Biochemist: Which surface of the target does this binder cover?

Structural biologist: The target is a zeta toxin domain-containing protein from Actinomycetes. The 92-residue minibinder covers one of its helices, the following loop and the edge of a strand. Every structure and outcome here is computed rather than measured, with binding judged by how a model rates the interface.

Biochemist: The target's sequence is: MLAAVMVVEGILRTPEGEGHYDTGWSLYQALAKNTRLYLLSAVWTEEQSRLWLAKRELRGHINYIHQPAAGPAGRLEALERLRSWRVGLVLEPDPTCAAAELDAGWNTAVITHAAYSQPQWRPDYPGTPRPWDDLTEAVERQTELRLTPHRTEQP

The starting binder, our first working design, is: GPFSDDDKFYVSLEAELNDDGKYDIELVVVIVPKDDEDNYYMYRFKIEIDASGKSDKELRKEIKKEIKEAAGDELSDKIIDEAVDIIMKFIR

Co-folded model of the target and the binder:
């Protein structure tokens, strides 16, 4: 059975934590039925998240994981807790976090929803930082690793 | 606390294999009563499940029994059935 983790803010609910996205909920319901699904949130405590899930009647996933520190490093720390449970896919709304995840060897799918997009998550964002450039560079680094003789040491 | 089939709820688990090859499981259940939505109840139950040599039907029966023994009358059958489903998904 596939094991996956879905980031809550940006897929299931708004980054501020108050609203929800219908498309993300439909994706959750499709996955939770036949997947060992974990949820990951950087915003709420475990109690707040469990209460929100209860009130919204979102159930069928295995557990909720709290990200203790902000940013990509904190995201990776939370994800490392799931390695022993063979999580094979990360569903990620933040392209900066996705780049860090790819660099750390995670399989990551970037899920973007126009209704919740922070300006800096958009591919056409004109300012800095440019997180989609970070993602492109991570892909290029992984491509170069495939072309080198020591690639066969990868698990 | 009080529970019914109409209450809103959430079930999650934390689990690990112990040295005897059995699952040590902590269930976390949140219940939001239909008639008192400004309030909620949070329960934590610890159970141990030996999945070795059991059919899915036998394992579901054992999990349900262990949850009822740990929870007494605190959980509705609907909540217990959801917990059994999640535990089975995790183990199998």
């Amino acid at each position: 059975m596939l094991a996956a983790v879905m980031v809550v803010e940006g897929i299931l609910r708004t980054p501020e934590g108050e609203g929800h996205y219908d498309t993300g909920w439909s994706l959750y319901q499709a996955l939770a039925k036949n997947t060992r699904l974990y949820l990951l949130s950087a915003v709420w405590t475990e109690e707040q998240s469990r209460l929100w899930l209860a009130k919204r009647e979102l159930r069928g996933h295995i557990n909720y994981i709290h990200q203790p520190a902000a940013g990509p490093a904190g995201r990776l720390e939370a994800l490392e807790r799931l390695r022993s449970w063979r999580v094979g896919l990360v569903l990620e709304p933040d392209p900066t976090c996705a780049a860090a995840e790819l660099d750390a060897g995670w399989n990551t799918a970037v899920i973007t929803h126009a209704a919740y997009s922070q300006p800096q998550w958009r591919p056409d964002y004109p300012g800095t930082p440019r997180p989609w450039d970070d993602l492109t560079e991570a892909v290029e680094r992984q491509t170069e690793l495939r072309l080198t003789p020591h690639r066969t040491e990868q698990p | 606390g009080p529970f019914s089939d109409d209450d809103k709820f959430y079930v999650s688990l934390e689990a690990e294999l112990n040295d005897d090859g059995k699952y040590d499981i902590e269930l976390v259940v949140v219940i939001v009563p239909k008639d008192d939505e400004d309030n909620y109840y949070m329960y934590r139950f610890k159970i141990e499940i030996d999945a070795s040599g059991k059919s899915d039907k036998e394992l579901r029966k054992e999990i349900k029994k262990e949850i009822k023994e740990a929870a007494g009358d605190e959980l509705s059958d609907k909540i217990i059935d959801e917990a059994v489903d999640i535990i089975m998904k995790f183990i199998r």

The first mutant combines Tyr10Met and Leu13Met in the binder's first strand. What happens?

Structural biologist: Tyr10 lies against the target's Arg50, Leu53, Ala54 and His61, hydrogen-bonding to the histidine. Leu13 touches target Ile62, and its backbone bonds to Ile62 and Asn63. The modelled interface improves, and this becomes the working design. The methionines keep those contacts except the His61 hydrogen bond. Flexible, nonpolar side chains may fit more comfortably, but this pair alone cannot tell us which matters.

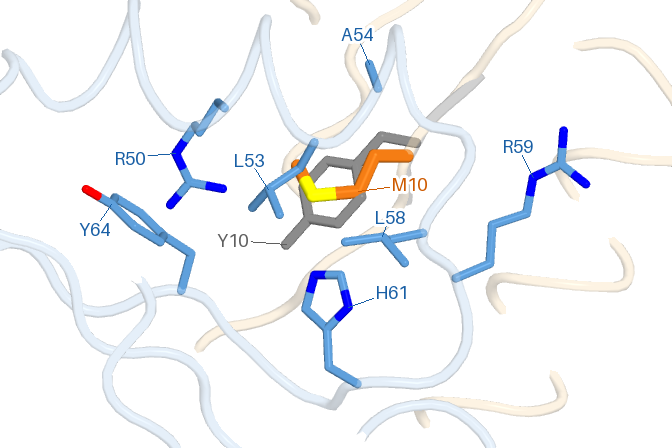
Tyr10Met, with the old side chain gray, the new one orange, and target residues including Arg50, Leu53, Ala54 and His61 blue. Only one of the repeated predictions is pictured each time, with dashes for its possible hydrogen bonds; only those that persist from model to model count as bonds in the text.

Biochemist: What about Lys8Ile, on the same strand?

Structural biologist: Lys8 rests against the target's Lys55 and Glu57. This mutant scores below the working design. Isoleucine only grazes those residues and Ala54, perhaps lacking lysine's reach.

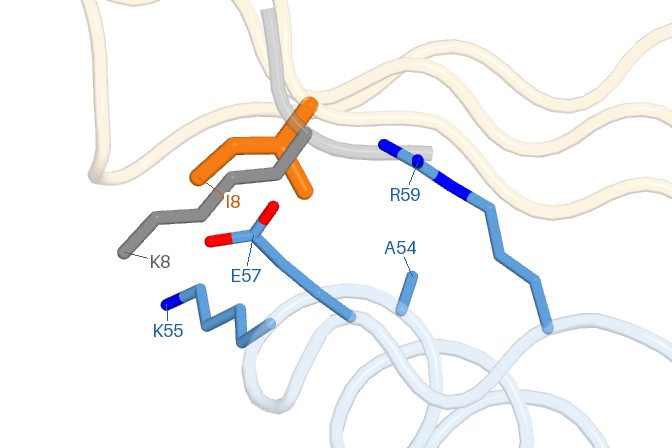
Lys8Ile beside target Ala54, Lys55, Glu57 and Arg59.

Biochemist: And Glu14Asp with Phe90Tyr?

Structural biologist: Glu14 just brushes target Asn63. Phe90, in the binder's second helix, contacts target Ile62 and Trp85, with a backbone hydrogen bond to Arg36. The prediction hardly moves, so neither is kept. Aspartate remains peripheral, and tyrosine reproduces phenylalanine's contacts, its hydroxyl apparently adding little.

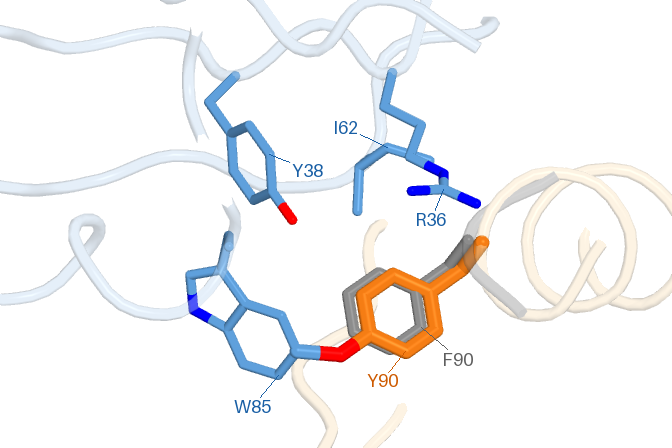
Phe90Tyr with target Arg36, Tyr38, Ile62 and Trp85.

Biochemist: How does Lys8His fare alongside Met13Leu?

Structural biologist: Lys8 meets target Lys55 and Glu57, while Met13 runs along Ile62 and Asn63. The modelled interface deteriorates. Histidine keeps lysine's partners and adds a hydrogen bond to Glu57, and leucine keeps methionine's, so the contacts don't explain the decline.

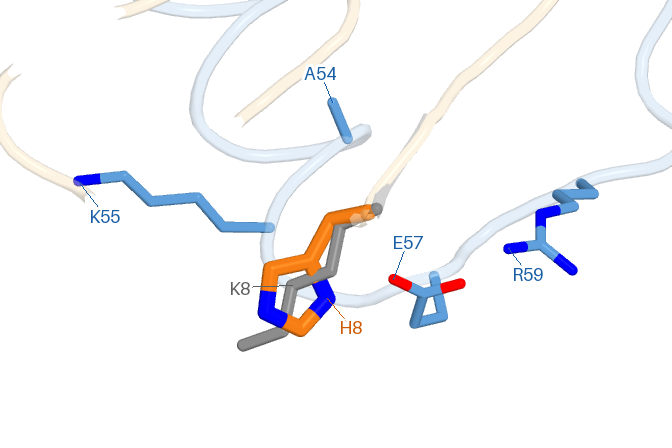
Lys8His near target Ala54, Lys55, Glu57 and Arg59.

Biochemist: What comes of Ala15Gly plus Lys89Phe?

Structural biologist: Ala15, in the first strand, scarcely reaches target Trp85. Lys89, in the second helix, lies against target Met1, Arg36 and Ile62 and hydrogen-bonds to the backbones of Ala32 and Gly60. By the model, the mutant is less likely to bind. Phenylalanine retains only Met1 and Ile62. The lost hydrogen bonds could be responsible, though glycine may also loosen the strand.

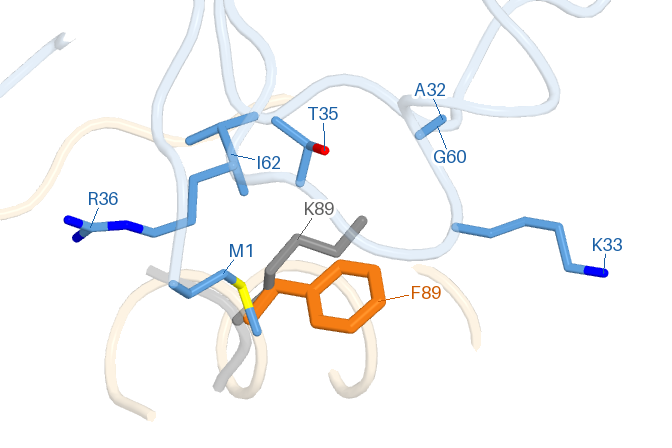
Lys89Phe among target Met1, Ala32, Arg36, Gly60 and Ile62.

Biochemist: Staying on that helix, what about Ile86Tyr?

Structural biologist: Ile86 leans on target Ile62. The mutant scores far below the working design. The model cannot place the binder with confidence, leaving no contacts to interpret, but a bulky, rigid ring may not fit here.

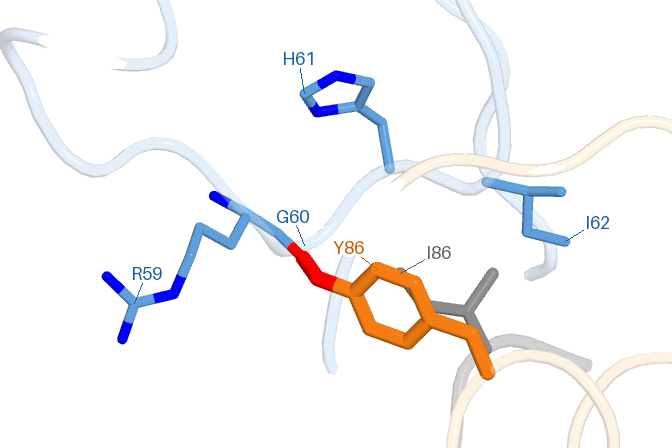
Ile86Tyr with target Arg59, Gly60, His61 and Ile62.

Biochemist: And Lys8Glu together with Ile86Thr?

Structural biologist: Lys8 contacts target Lys55 and Glu57, and Ile86 contacts Ile62. The modelled interface deteriorates sharply, again without a reliable binding arrangement. Glutamate might repel Glu57, and threonine might be too short to cover Ile62, but their effects cannot be separated.

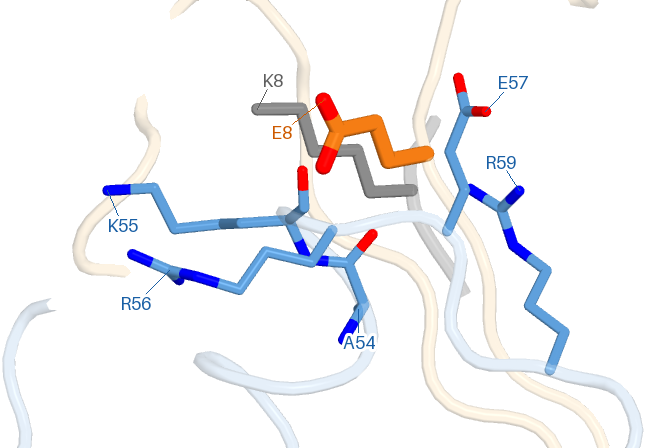
Lys8Glu near target Lys55, Arg56, Glu57 and Arg59.

Biochemist: What does Arg44Tyr do in the binder's third strand?

Structural biologist: Arg44 forms a salt bridge with target Glu46 but also sits near the positive Arg50. The mutant scores about level and is not adopted. Tyrosine makes no consistent target contact, so losing an attraction and a repulsion together may cancel out.

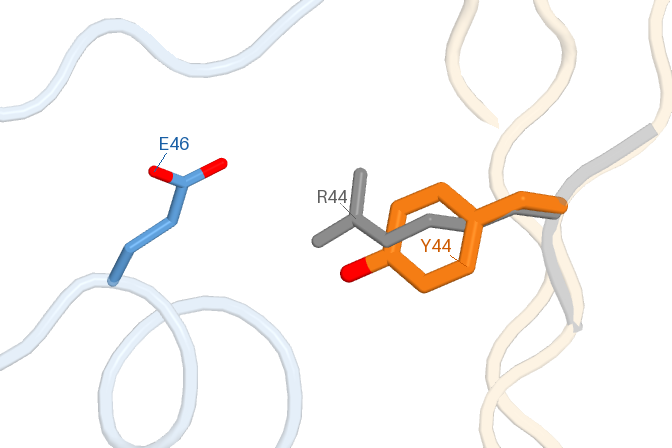
Arg44Tyr beside target Glu46.

Biochemist: How about Lys89Asn alone?

Structural biologist: Lys89 has its hydrogen bonds to the target backbone at Ala32 and Gly60, plus contacts with Met1, Arg36 and Ile62. The model makes this mutant much less likely to bind. Asparagine merely skims Met1 and Arg36, and both bonds disappear. Polarity alone seems insufficient without lysine's length or charge.

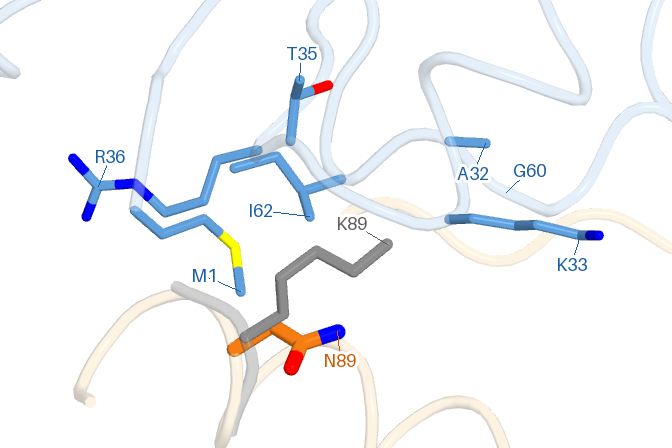
Lys89Asn among target Met1, Ala32, Arg36, Gly60 and Ile62.

Biochemist: Back on the first strand, what about Val11Leu?

Structural biologist: Val11 makes only glancing contact with target His61. The mutant scores below the working design. Leucine is equally marginal, but binder Phe9 loses its backbone bond to target Arg59, and binder Lys89 trades its bond to target Gly60 for one to Thr35. The cost may be indirect, from displacing neighbours.

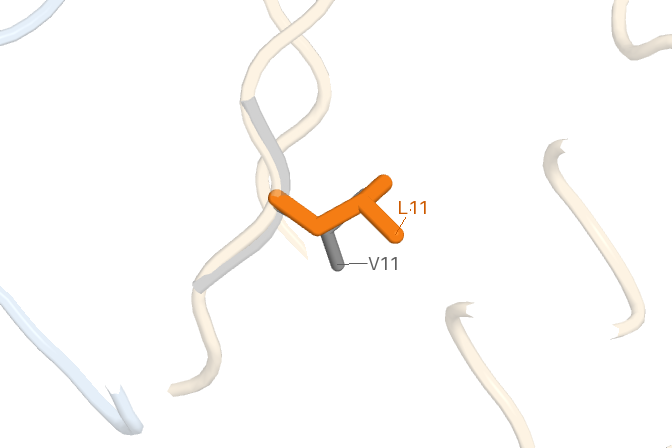
Val11Leu, with no target residue close enough to be drawn.

Biochemist: And Val28Gln combined with Phe90Ala?

Structural biologist: Val28, in the second strand, touches target Arg50, while Phe90 meets Arg36, Ile62 and Trp85. Predicted binding is essentially unchanged, and the working design stays. Glutamine hydrogen-bonds to Arg50, and alanine keeps only Ile62. A gain may offset a loss, or neither may matter much.

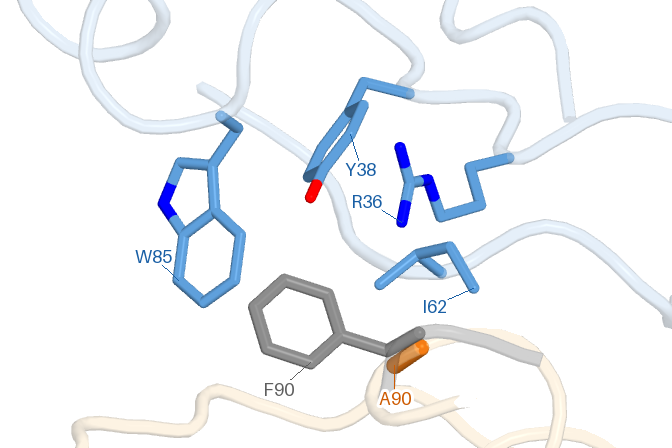
Phe90Ala with target Arg36, Tyr38, Ile62 and Trp85.

Biochemist: What happens with Phe9Tyr?

Structural biologist: Phe9, in the first strand, lies against target Arg59 and bonds to it through its backbone. The modelled interface holds about steady, so the mutation is left behind. Tyrosine keeps the contact without the bond, while binder Glu82 gains a salt bridge to Arg59, possibly compensating.

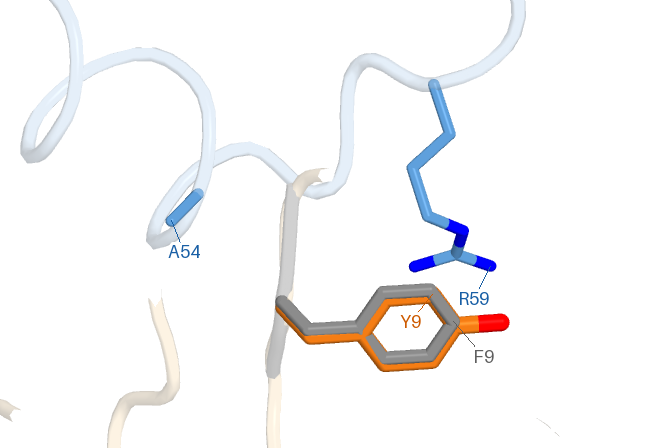
Phe9Tyr beside target Ala54 and Arg59.

Biochemist: And Phe9Trp?

Structural biologist: Starting from the same phenylalanine on target Arg59, this mutant scores above the working design and replaces it. Tryptophan preserves both the contact and the backbone bond. It gains no new partner, but its broader ring may suit arginine's flat, charged group better.

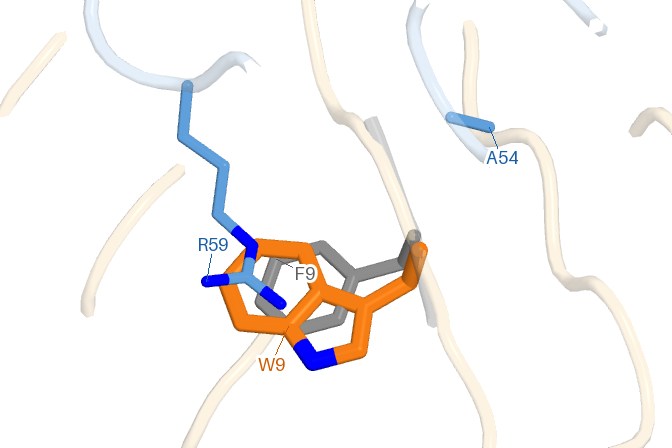
Phe9Trp beside target Ala54 and Arg59.

Biochemist: What about Glu37Met, in a binder loop?

Structural biologist: Glu37 hardly reaches target Lys55. The prediction stays about the same, and glutamate is retained. Methionine settles against Lys55 and adds a backbone hydrogen bond, but extra contact at this edge apparently counts for little.

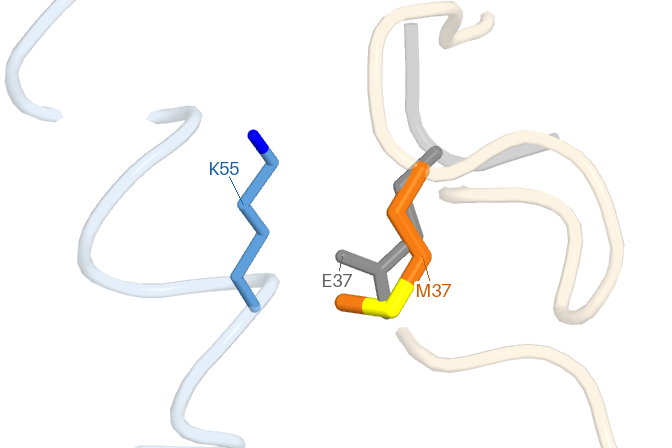
Glu37Met next to target Lys55.

Biochemist: How do Ala15Arg and Phe90Val fare together?

Structural biologist: Ala15 grazes target Trp85, and Phe90 sits against Ile62 and Trp85. The pair is less likely to bind, by the model. Arginine now lies on Trp85 and valine keeps both partners, while binder Lys89 loses contact with target Arg36. That loss might contribute, but neither mutation can be singled out.

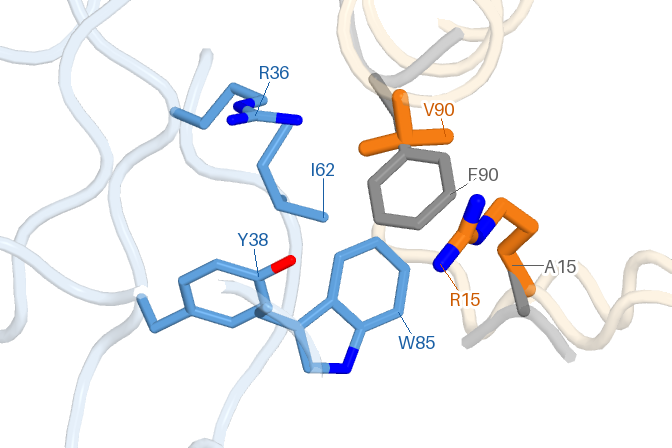
Phe90Val and Ala15Arg with target Arg36, Tyr38, Ile62 and Trp85.

Biochemist: What does Ile86Lys do?

Structural biologist: Ile86 rests on target Ile62. The modelled interface improves, and lysine joins the working design. It still touches Ile62 and also hydrogen-bonds to the target backbone at Arg59 and His61. Some hydrogen bonds elsewhere are lost, while binder Tyr23 gains contact with target Trp85. A slender chain with a charged tip probably reaches backbone oxygens in a way that isoleucine, threonine and tyrosine cannot.

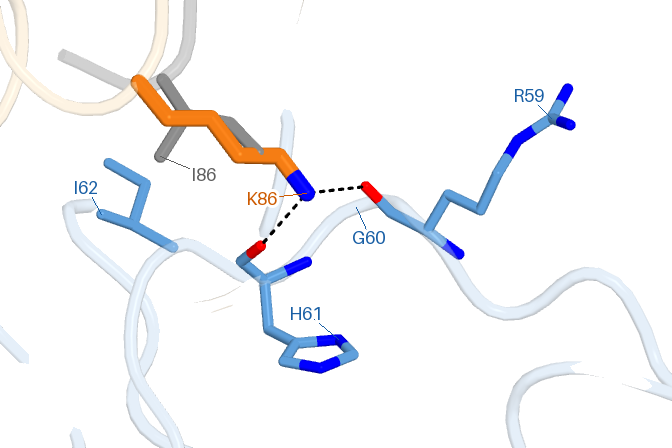
Ile86Lys with target Arg59, Gly60, His61 and Ile62.

Biochemist: And Met13Glu?

Structural biologist: Met13 covers target Ile62, and its backbone now bonds to Ile62, Asn63 and Tyr64. This mutant falls far below the working design in the model. Glutamate loses the side-chain contact with Ile62 and the bond to Tyr64. A charge is probably costly on a nonpolar patch that accommodates methionine or leucine.

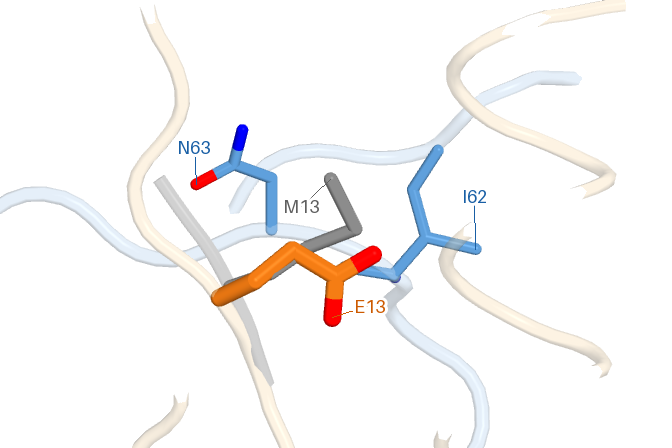
Met13Glu beside target Ile62 and Asn63.

Biochemist: What about Met10Tyr, restoring the starting residue?

Structural biologist: Met10 nestles among target Arg50, Leu53, Ala54 and His61. The modelled interface deteriorates greatly. Tyrosine keeps those partners and regains the His61 hydrogen bond, but binder Ser12 and Met42 lose their hold on target Arg50, and binder Tyr23 leaves Trp85. The rigid ring may disturb the surrounding fit. This isolates methionine's advantage, at least in this background.

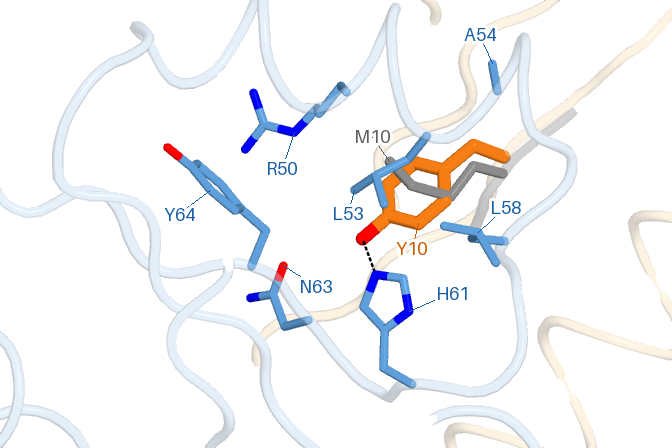
Met10Tyr among target Arg50, Leu53, Ala54 and His61.

Biochemist: Which design comes out best overall?

Structural biologist: The one carrying Phe9Trp, Tyr10Met, Leu13Met and Ile86Lys. It scores far above the start, with a confidently predicted interface. Its sequence is: GPFSDDDKWMVSMEAELNDDGKYDIELVVVIVPKDDEDNYYMYRFKIEIDASGKSDKELRKEIKKEIKEAAGDELSDKIIDEAVDKIMKFIR

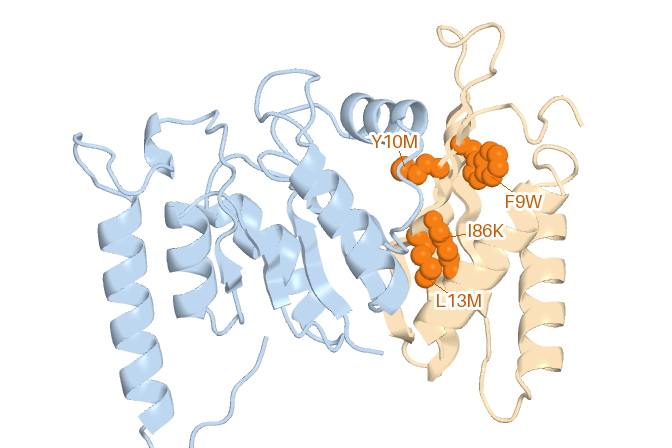
The whole final complex, with the target pale blue, the binder pale orange and side chains that differ from the start as orange spheres.

Biochemist: So what does this target want from a binder?

Structural biologist: The predictions favor a binder strand paired with the target backbone at Ile62 and Tyr64. Along it, they prefer lysine at position 8 beside target Lys55 and Glu57, a broad aromatic at 9 against Arg59, flexible methionine at 10 between the target helix and His61, and a nonpolar side chain at 13 over Ile62. On the binder's second helix, they favor lysines at 86 and 89. Both lie against target Ile62, though only Lys86 bonds to the target backbone in the final design.

Binder positions 37 and 44 tolerate the substitutions seen, and 90 may be adaptable, although it changes only in paired mutants. The predictions disfavor tyrosine at 10 or 86, glutamate at 13, asparagine at 89, isoleucine at 8 and leucine at 11. They also caution against choosing a residue just for an extra hydrogen bond, since the fit of the whole side chain appears to matter more.